Editing a minibinder against Planctomycetaceae ClpS

The starting design is a helical minibinder of 64 residues, and the model cannot place it on the target with any confidence. The target is the ATP-dependent Clp protease adaptor ClpS from Planctomycetaceae, possibly as a single domain. All structures and binding effects here are computed, not measured.

Target sequence: MIATPDVSEPEAQVRPKHRAEPSKTKPKKQPQYAVIVLNDDLHTYDYVIEALCRVCGHSVVSAYQLAKEVDETGRAIVWTGTLELAELKRDQLRGFGPDTYARQPVEFPLGVVIEPLPA

Starting binder: MTLSEFTELVAKTKDKEAKEFGEHALDRMKEIQAEIEETGDEEKYERMFEFYVRLFIEMLKEKS

A model of the two together, with the target as the first chain:
Amino acid sequence: MIATPDVSEPEAQVRPKHRAEPSKTKPKKQPQYAVIVLNDDLHTYDYVIEALCRVCGHSVVSAYQLAKEVDETGRAIVWTGTLELAELKRDQLRGFGPDTYARQPVEFPLGVVIEPLPA
Amino acid sequence: MTLSEFTELVAKTKDKEAKEFGEHALDRMKEIQAEIEETGDEEKYERMFEFYVRLFIEMLKEKS
């Protein structure tokens, strides 16, 4: 009746905690920074979508909406967090590689800046 | 899938967000088609069309 205390039951109970997303609700007390992609009319939607998915972890839907915002308004916030992580994301986006989806390959980096957010 | 089949799939799509993406993809393919007249890079057309079809299908899966 209690022959399997360590095999499935304890691990199963610990595992169900993976359903919760507690970390997304934590307020950040440190200054926040926005990583912002700028429109340049040369990088393609395809490139921007892929970069946002891979570097910032966006879903295809979110990445498309952000790429559309960049195209339509000139810029979009694609990630927020601490300065050190924002600098990493900026560098990863800038160094994502050439855009080979374009008619002529775009060799220069995606335009990316960091701006502080109000607390 | 052909461009005609993709066009019909987009037209039948009920989800507003997926339909908007599909329509944008079709407009982008028109631009790429015009680019091919200058560059002759038909393989790029095929790769980008396949890419858009894949993204569209993935959006539908996320919505289902």
């Amino acid at each position: 009746m209690i022959a399997t205390p360590d095999v499935s039951e304890p691990e199963a109970q610990v595992r169900p905690k993976h359903r919760a997303e507690p970390s997304k609700t934590k307020p950040k007390k440190q200054p926040q920074y926005a990583v912002i992609v700028l429109n340049d009319d040369l990088h393609t939607y395809d490139y921007v979508i892929e970069a946002l998915c891979r570097v910032c972890g966006h879903s295809v839907v979110s990445a498309y909406q952000l790429a559309k915002e960049v195209d339509e308004t000139g810029r979009a916030i694609v990630w927020t967090g601490t300065l050190e992580l924002a600098e990493l994301k900026r560098d990863q986006l800038r160094g994502f590689g050439p855009d080979t989806y374009a008619r002529q390959p775009v060799e220069f980096p995606l335009g990316v800046v960091i701006e502080p957010l109000p607390a | 899938m052909t461009l005609s089949e993709f066009t019909e799939l987009v037209a039948k799509t009920k989800d507003k967000e997926a339909k908007e993406f599909g329509e944008h993809a079709l407009d982008r393919m028109k631009e790429i088609q015009a680019e091919i007249e200058e560059t002759g890079d038909e393989e790029k057309y095929e790769r980008m069309f396949e890419f858009y079809v894949r993204l569209f299908i993935e959006m539908l899966k996320e919505k289902s």

Every edit is to the binder, and each candidate is built on and compared with the incumbent, the best design so far.

1. E35N replaces an acid in helix 2 with a shorter, neutral amide. Glu35 has no assignable contacts while the pose is unsettled. Following E35N, the complex shows essentially unchanged predicted binding. The pose remains uncertain, and the starting design stays the incumbent.

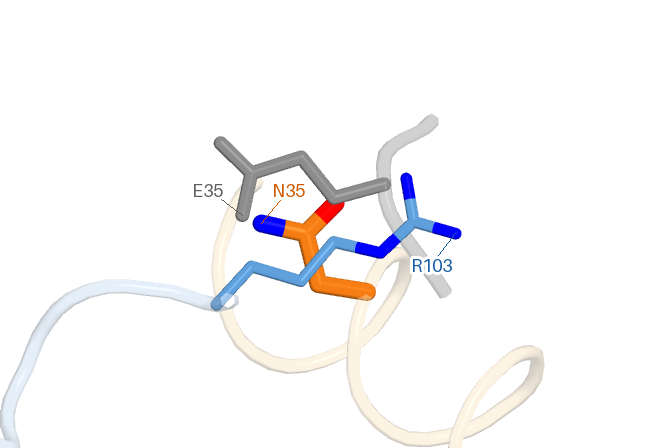
E35N near target Arg103, with the old side chain gray, the new one orange and target residues blue. Throughout, dashed lines are the polar contacts of just the one model drawn; the text counts only contacts that most of the models share.

2. F21W/T39W puts tryptophan at two helix 2 positions, neither with known partners. The variant is predicted to be affinity-lowering and is dropped. No reliable pose emerges, and the cost cannot be divided between the edits.

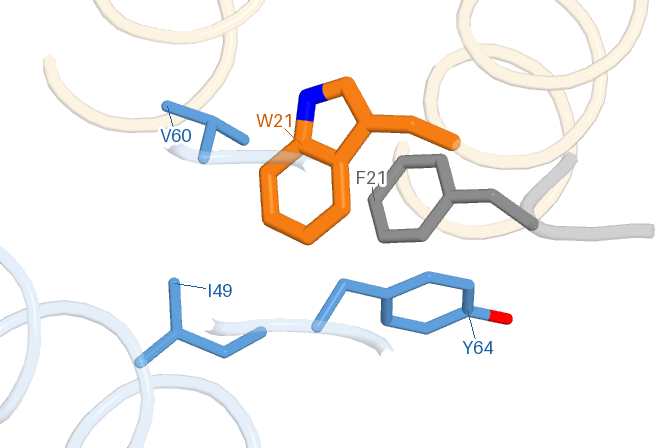
F21W with target Ile49, Val60 and Tyr64.

3. L55K trades a hydrophobic helix 3 residue, whose contacts are undefined, for a positive one. Adding L55K should make binding little different, by the model's estimate. Lys55 has no defined contacts either, and the incumbent stands.

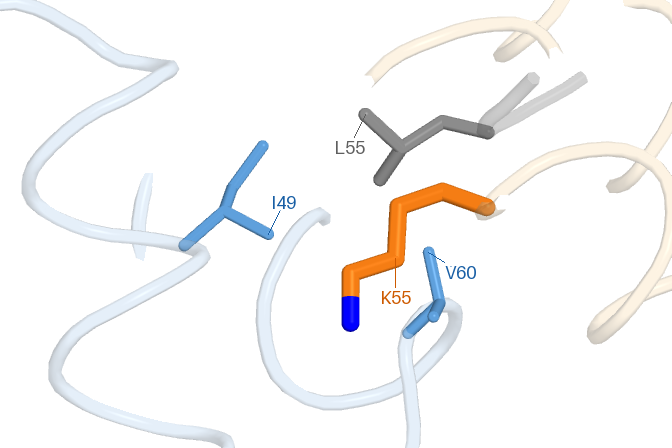
L55K with target Ile49 and Val60.

4. E20Y/E38Y/E58D/E62R changes four glutamates across helices 2 and 3, none with an established contact. The model suggests this leaves the binder holding the target less tightly. Losing acids while gaining a base may be unfavorable, but there is no dependable pose to show it. The set is discarded.

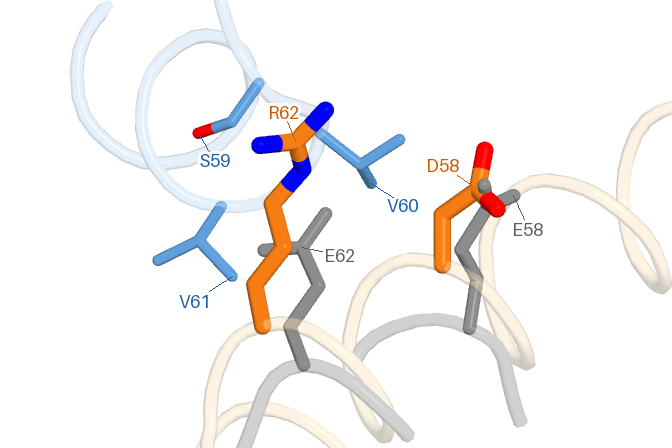
E62R and E58D with target Ser59, Val60 and Val61.

5. F21Q swaps the aromatic ring of Phe21, still without assigned partners, for a polar amide. The predicted affinity, set against the incumbent, comes out behind. Placement stays uncertain, but this single edit suggests that the ring is useful, and Phe21 is retained.

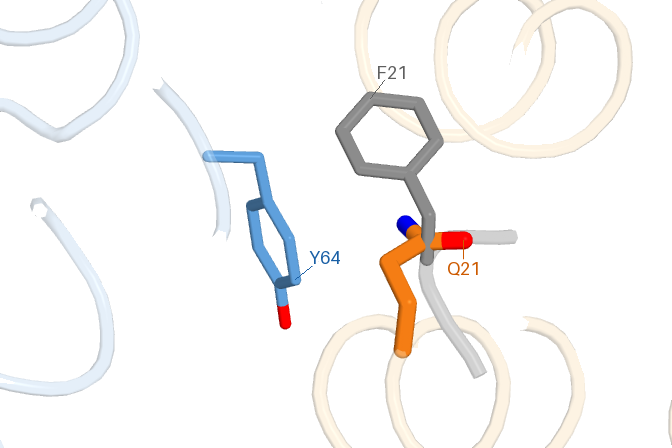
F21Q with target Tyr64.

6. E17K/F21Y reverses one charge and adds a hydroxyl to Phe21, both in helix 2 and without known contacts. As I read the prediction, this is a loss for binding. The pose is unresolved and either edit could be responsible, although every candidate that replaces Phe21 has now fallen behind. Neither is kept.

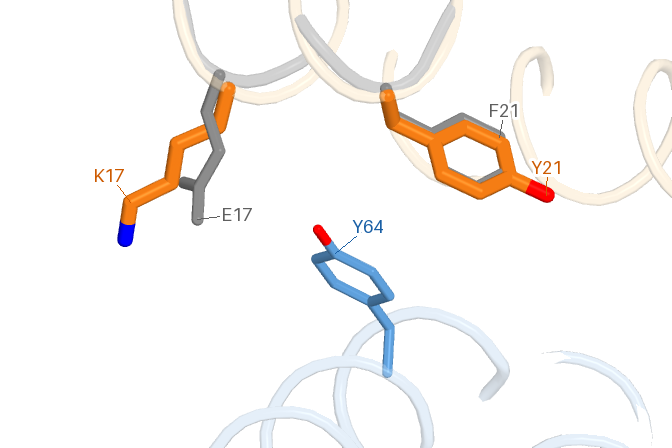
E17K/F21Y with target Tyr64, the old binder laid onto the new pose.

7. H24N puts a small amide in place of a helix 2 histidine with no established partner. Following H24N, the complex shows impaired predicted binding. There are no trustworthy contacts to explain this, and the edit is dropped.

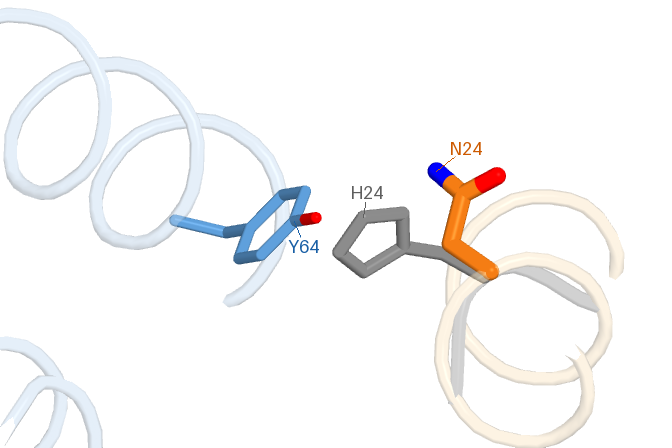
H24N with target Tyr64, the old binder laid onto the new pose.

8. E35R reverses the charge of Glu35, whose surroundings remain undefined. The variant is computed to be affinity-lowering and is not kept. It too lacks a reliable pose. Since asparagine was tolerated, the added positive charge or bulk may be the problem.

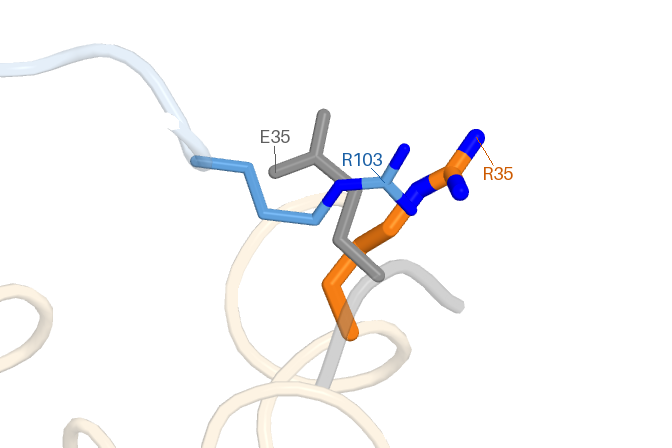
E35R with target Arg103.

9. H24R gives the unplaced His24 a long, positively charged replacement. Adding H24R should make modelled binding tighter, and it becomes the incumbent. The binder now adopts a definite pose, with Arg24 lying against target Tyr45. Arginine can lay its chain and flat guanidinium group along an aromatic ring, and that reach may be what histidine and asparagine lack.

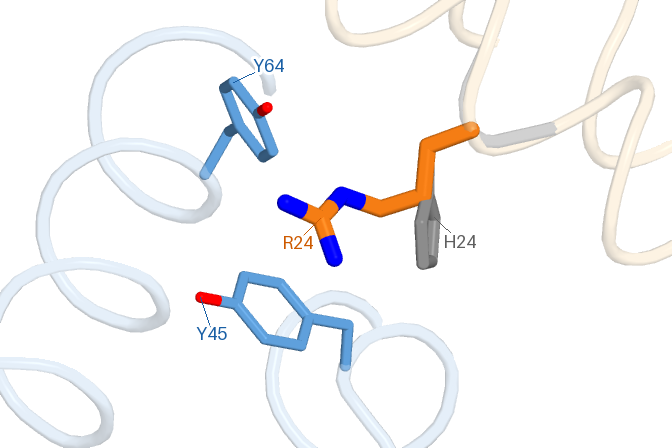
H24R with target Tyr45 and Tyr64, the old binder laid onto the new pose.

10. F51V shrinks Phe51 in helix 3, which only grazes target Asp46, Glu50 and Tyr101. The prediction is that F51V leaves the binder holding the target far less tightly. The pose dissolves, and the edit is rejected. Such light contacts hardly explain the loss; the ring may fill necessary space or support the binder's helices.

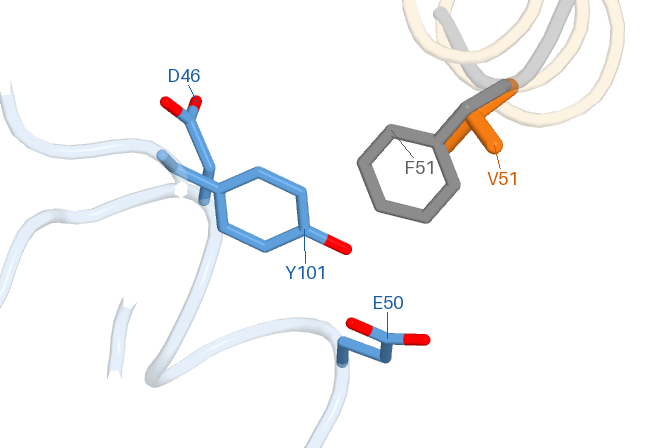
F51V with target Asp46, Glu50 and Tyr101, the variant laid onto the earlier design's pose.

11. E35Q neutralizes Glu35, which now rests against target Arg103, while preserving its size. The predicted affinity comes out far behind the incumbent's. Again the pose is lost, so Glu35 stays. Attraction to target Arg103 probably matters, which fits the setback with E35R; E35N may have been harmless because there was then no settled interface to disrupt.

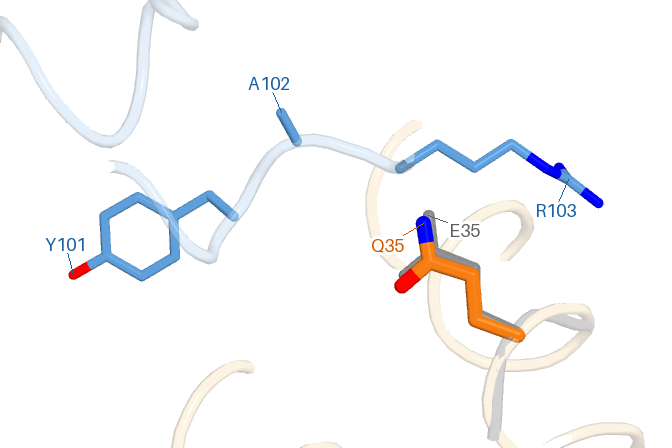
E35Q with target Tyr101, Ala102 and Arg103, the variant laid onto the earlier design's pose.

12. E20D/R28H/Y52N/E58Q spans both interface helices. Glu20 packs against and hydrogen-bonds to target Tyr64 and forms a salt bridge with target Lys68. Arg28 pairs with target Asp46 and bonds to the target's Tyr101 backbone. Tyr52 contacts and hydrogen-bonds to the same aspartate, and Glu58 leans on target Val60. The way I see it, the set is a predicted gain for binding, and all four edits carry forward.

Asp20 keeps its hydrogen bond and salt bridge, Asn52 still bonds to target Asp46, and Gln58 stays on target Val60. His28 merely brushes target Thr44, Asp46 and Tyr101. Elsewhere, Arg24 gains a hydrogen bond to target Tyr64, Glu35 a salt bridge to target Arg103, and binder Lys44 a bond to that arginine's backbone. Binder Glu17 and Glu38 lose salt bridges to target Lys68 and Arg103, respectively. Smaller side chains may let the helices reseat, but no single edit can take the credit.

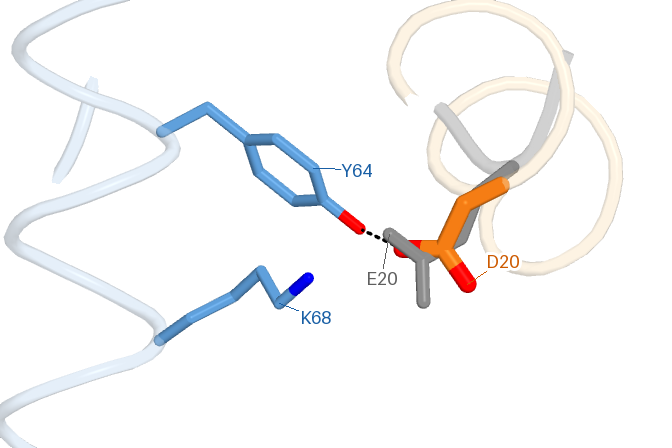
E20D with target Tyr64 and Lys68.

13. E17I makes a helix 2 position hydrophobic. Glu17 lies against target Tyr64 and Gln65, hydrogen-bonding to the latter. Following E17I, the complex shows improved predicted binding, giving a new incumbent. Ile17 touches both residues and adds target Val61, while Asp20 settles against target Tyr64. With Glu17's salt bridge already gone, covering this largely nonpolar patch is apparently worth more than the hydrogen bond.

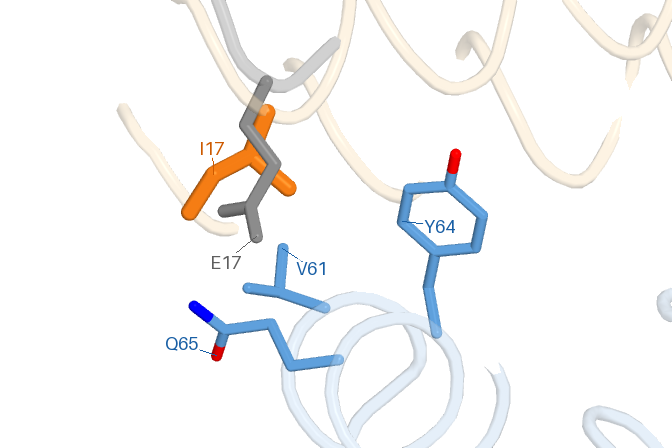
E17I with target Val61, Tyr64 and Gln65.

14. H28F/Q33A alters two helix 2 residues. His28 has only faint contact with target Thr44, Asp46 and Tyr101, and Gln33 has no lasting contact. The variant is predicted to be affinity-enhancing, and both edits are kept. Phe28 sits against target Thr44, while Ala33 stays clear of the target. Better nonpolar packing is plausible, but alanine also favors helices, and the two effects are not separated.

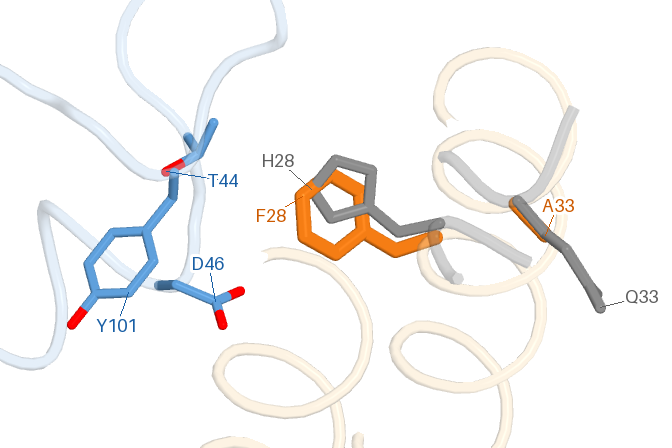
H28F/Q33A with target Thr44, Asp46 and Tyr101.

15. E38D/E62N shortens two glutamates and neutralizes the second. Glu38 in helix 2 is again salt-bridged to target Arg103. Glu62 in helix 3 lies across target Ser59, Val60 and Val61, hydrogen-bonding to the backbone of both valines. Adding this pair should make computed binding much weaker, so it is dropped. Asp38 loses steady contact, Asn62 only skims the valines, and binder Lys63 leaves target Val61. Reach probably matters, as may a carboxylate capping the start of the target helix, though neither edit is tested alone.

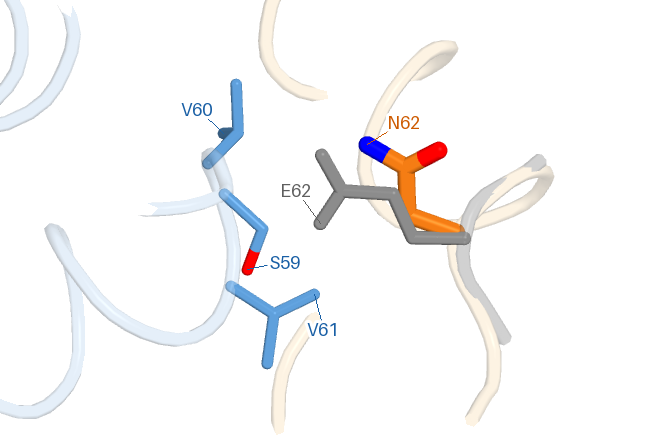
E62N with target Ser59, Val60 and Val61.

16. M48I replaces a flexible methionine in helix 3, resting on target Tyr101, with a branched side chain. According to the model, M48I leaves the binder holding the target more tightly, and it is kept. Ile48 meets the same tyrosine, so the contacts do not explain the gain; a stiffer side chain may fit more snugly.

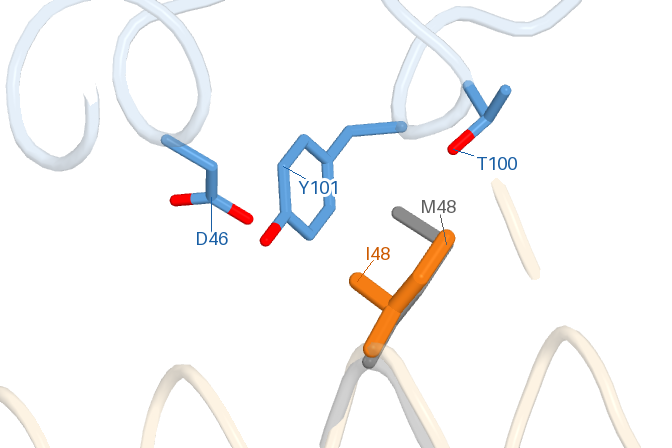
M48I with target Asp46, Thr100 and Tyr101.

The M48I candidate is the best design overall, carrying E17I/E20D/H24R/R28F/Q33A/M48I/Y52N/E58Q relative to the start. Its predicted binding is far better, and its interface is modelled with confidence.

Final binder: MTLSEFTELVAKTKDKIAKDFGERALDFMKEIAAEIEETGDEEKYERIFEFNVRLFIQMLKEKS

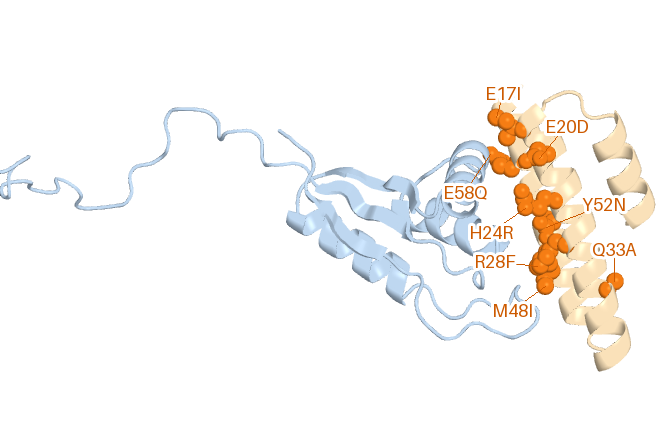
The whole final complex, with the target pale blue, the binder pale orange and side chains that differ from the start as orange spheres.

The predictions favor hydrophobic cover over the target's Ile49, Val60, Val61 and Tyr64, supplied by binder Ile17, Phe21, Leu55 and Met59. Binder Phe51 lies across target Asp46, Glu50 and Tyr101, with Ile48 also on that tyrosine and Phe28 on target Thr44. Position 24 favors a long arginine, reaching target Tyr45 and Tyr64.

Around this packing, the modelled interface favors acids facing the target's bases, with Asp20 at target Lys68 and Glu35 at target Arg103, and a full-length Glu62 at the backbone of target Val60 and Val61. Binder Asn52 hydrogen-bonds to target Asp46, while Lys44 and Arg47, both unedited, bond to the target loop from Thr100 to Arg103. The computed results argue against replacing Phe21, shrinking His24 or Arg24 to a short amide, cutting back Phe51, removing Glu35's charge once the binder is seated, or shortening Glu38 and Glu62 together.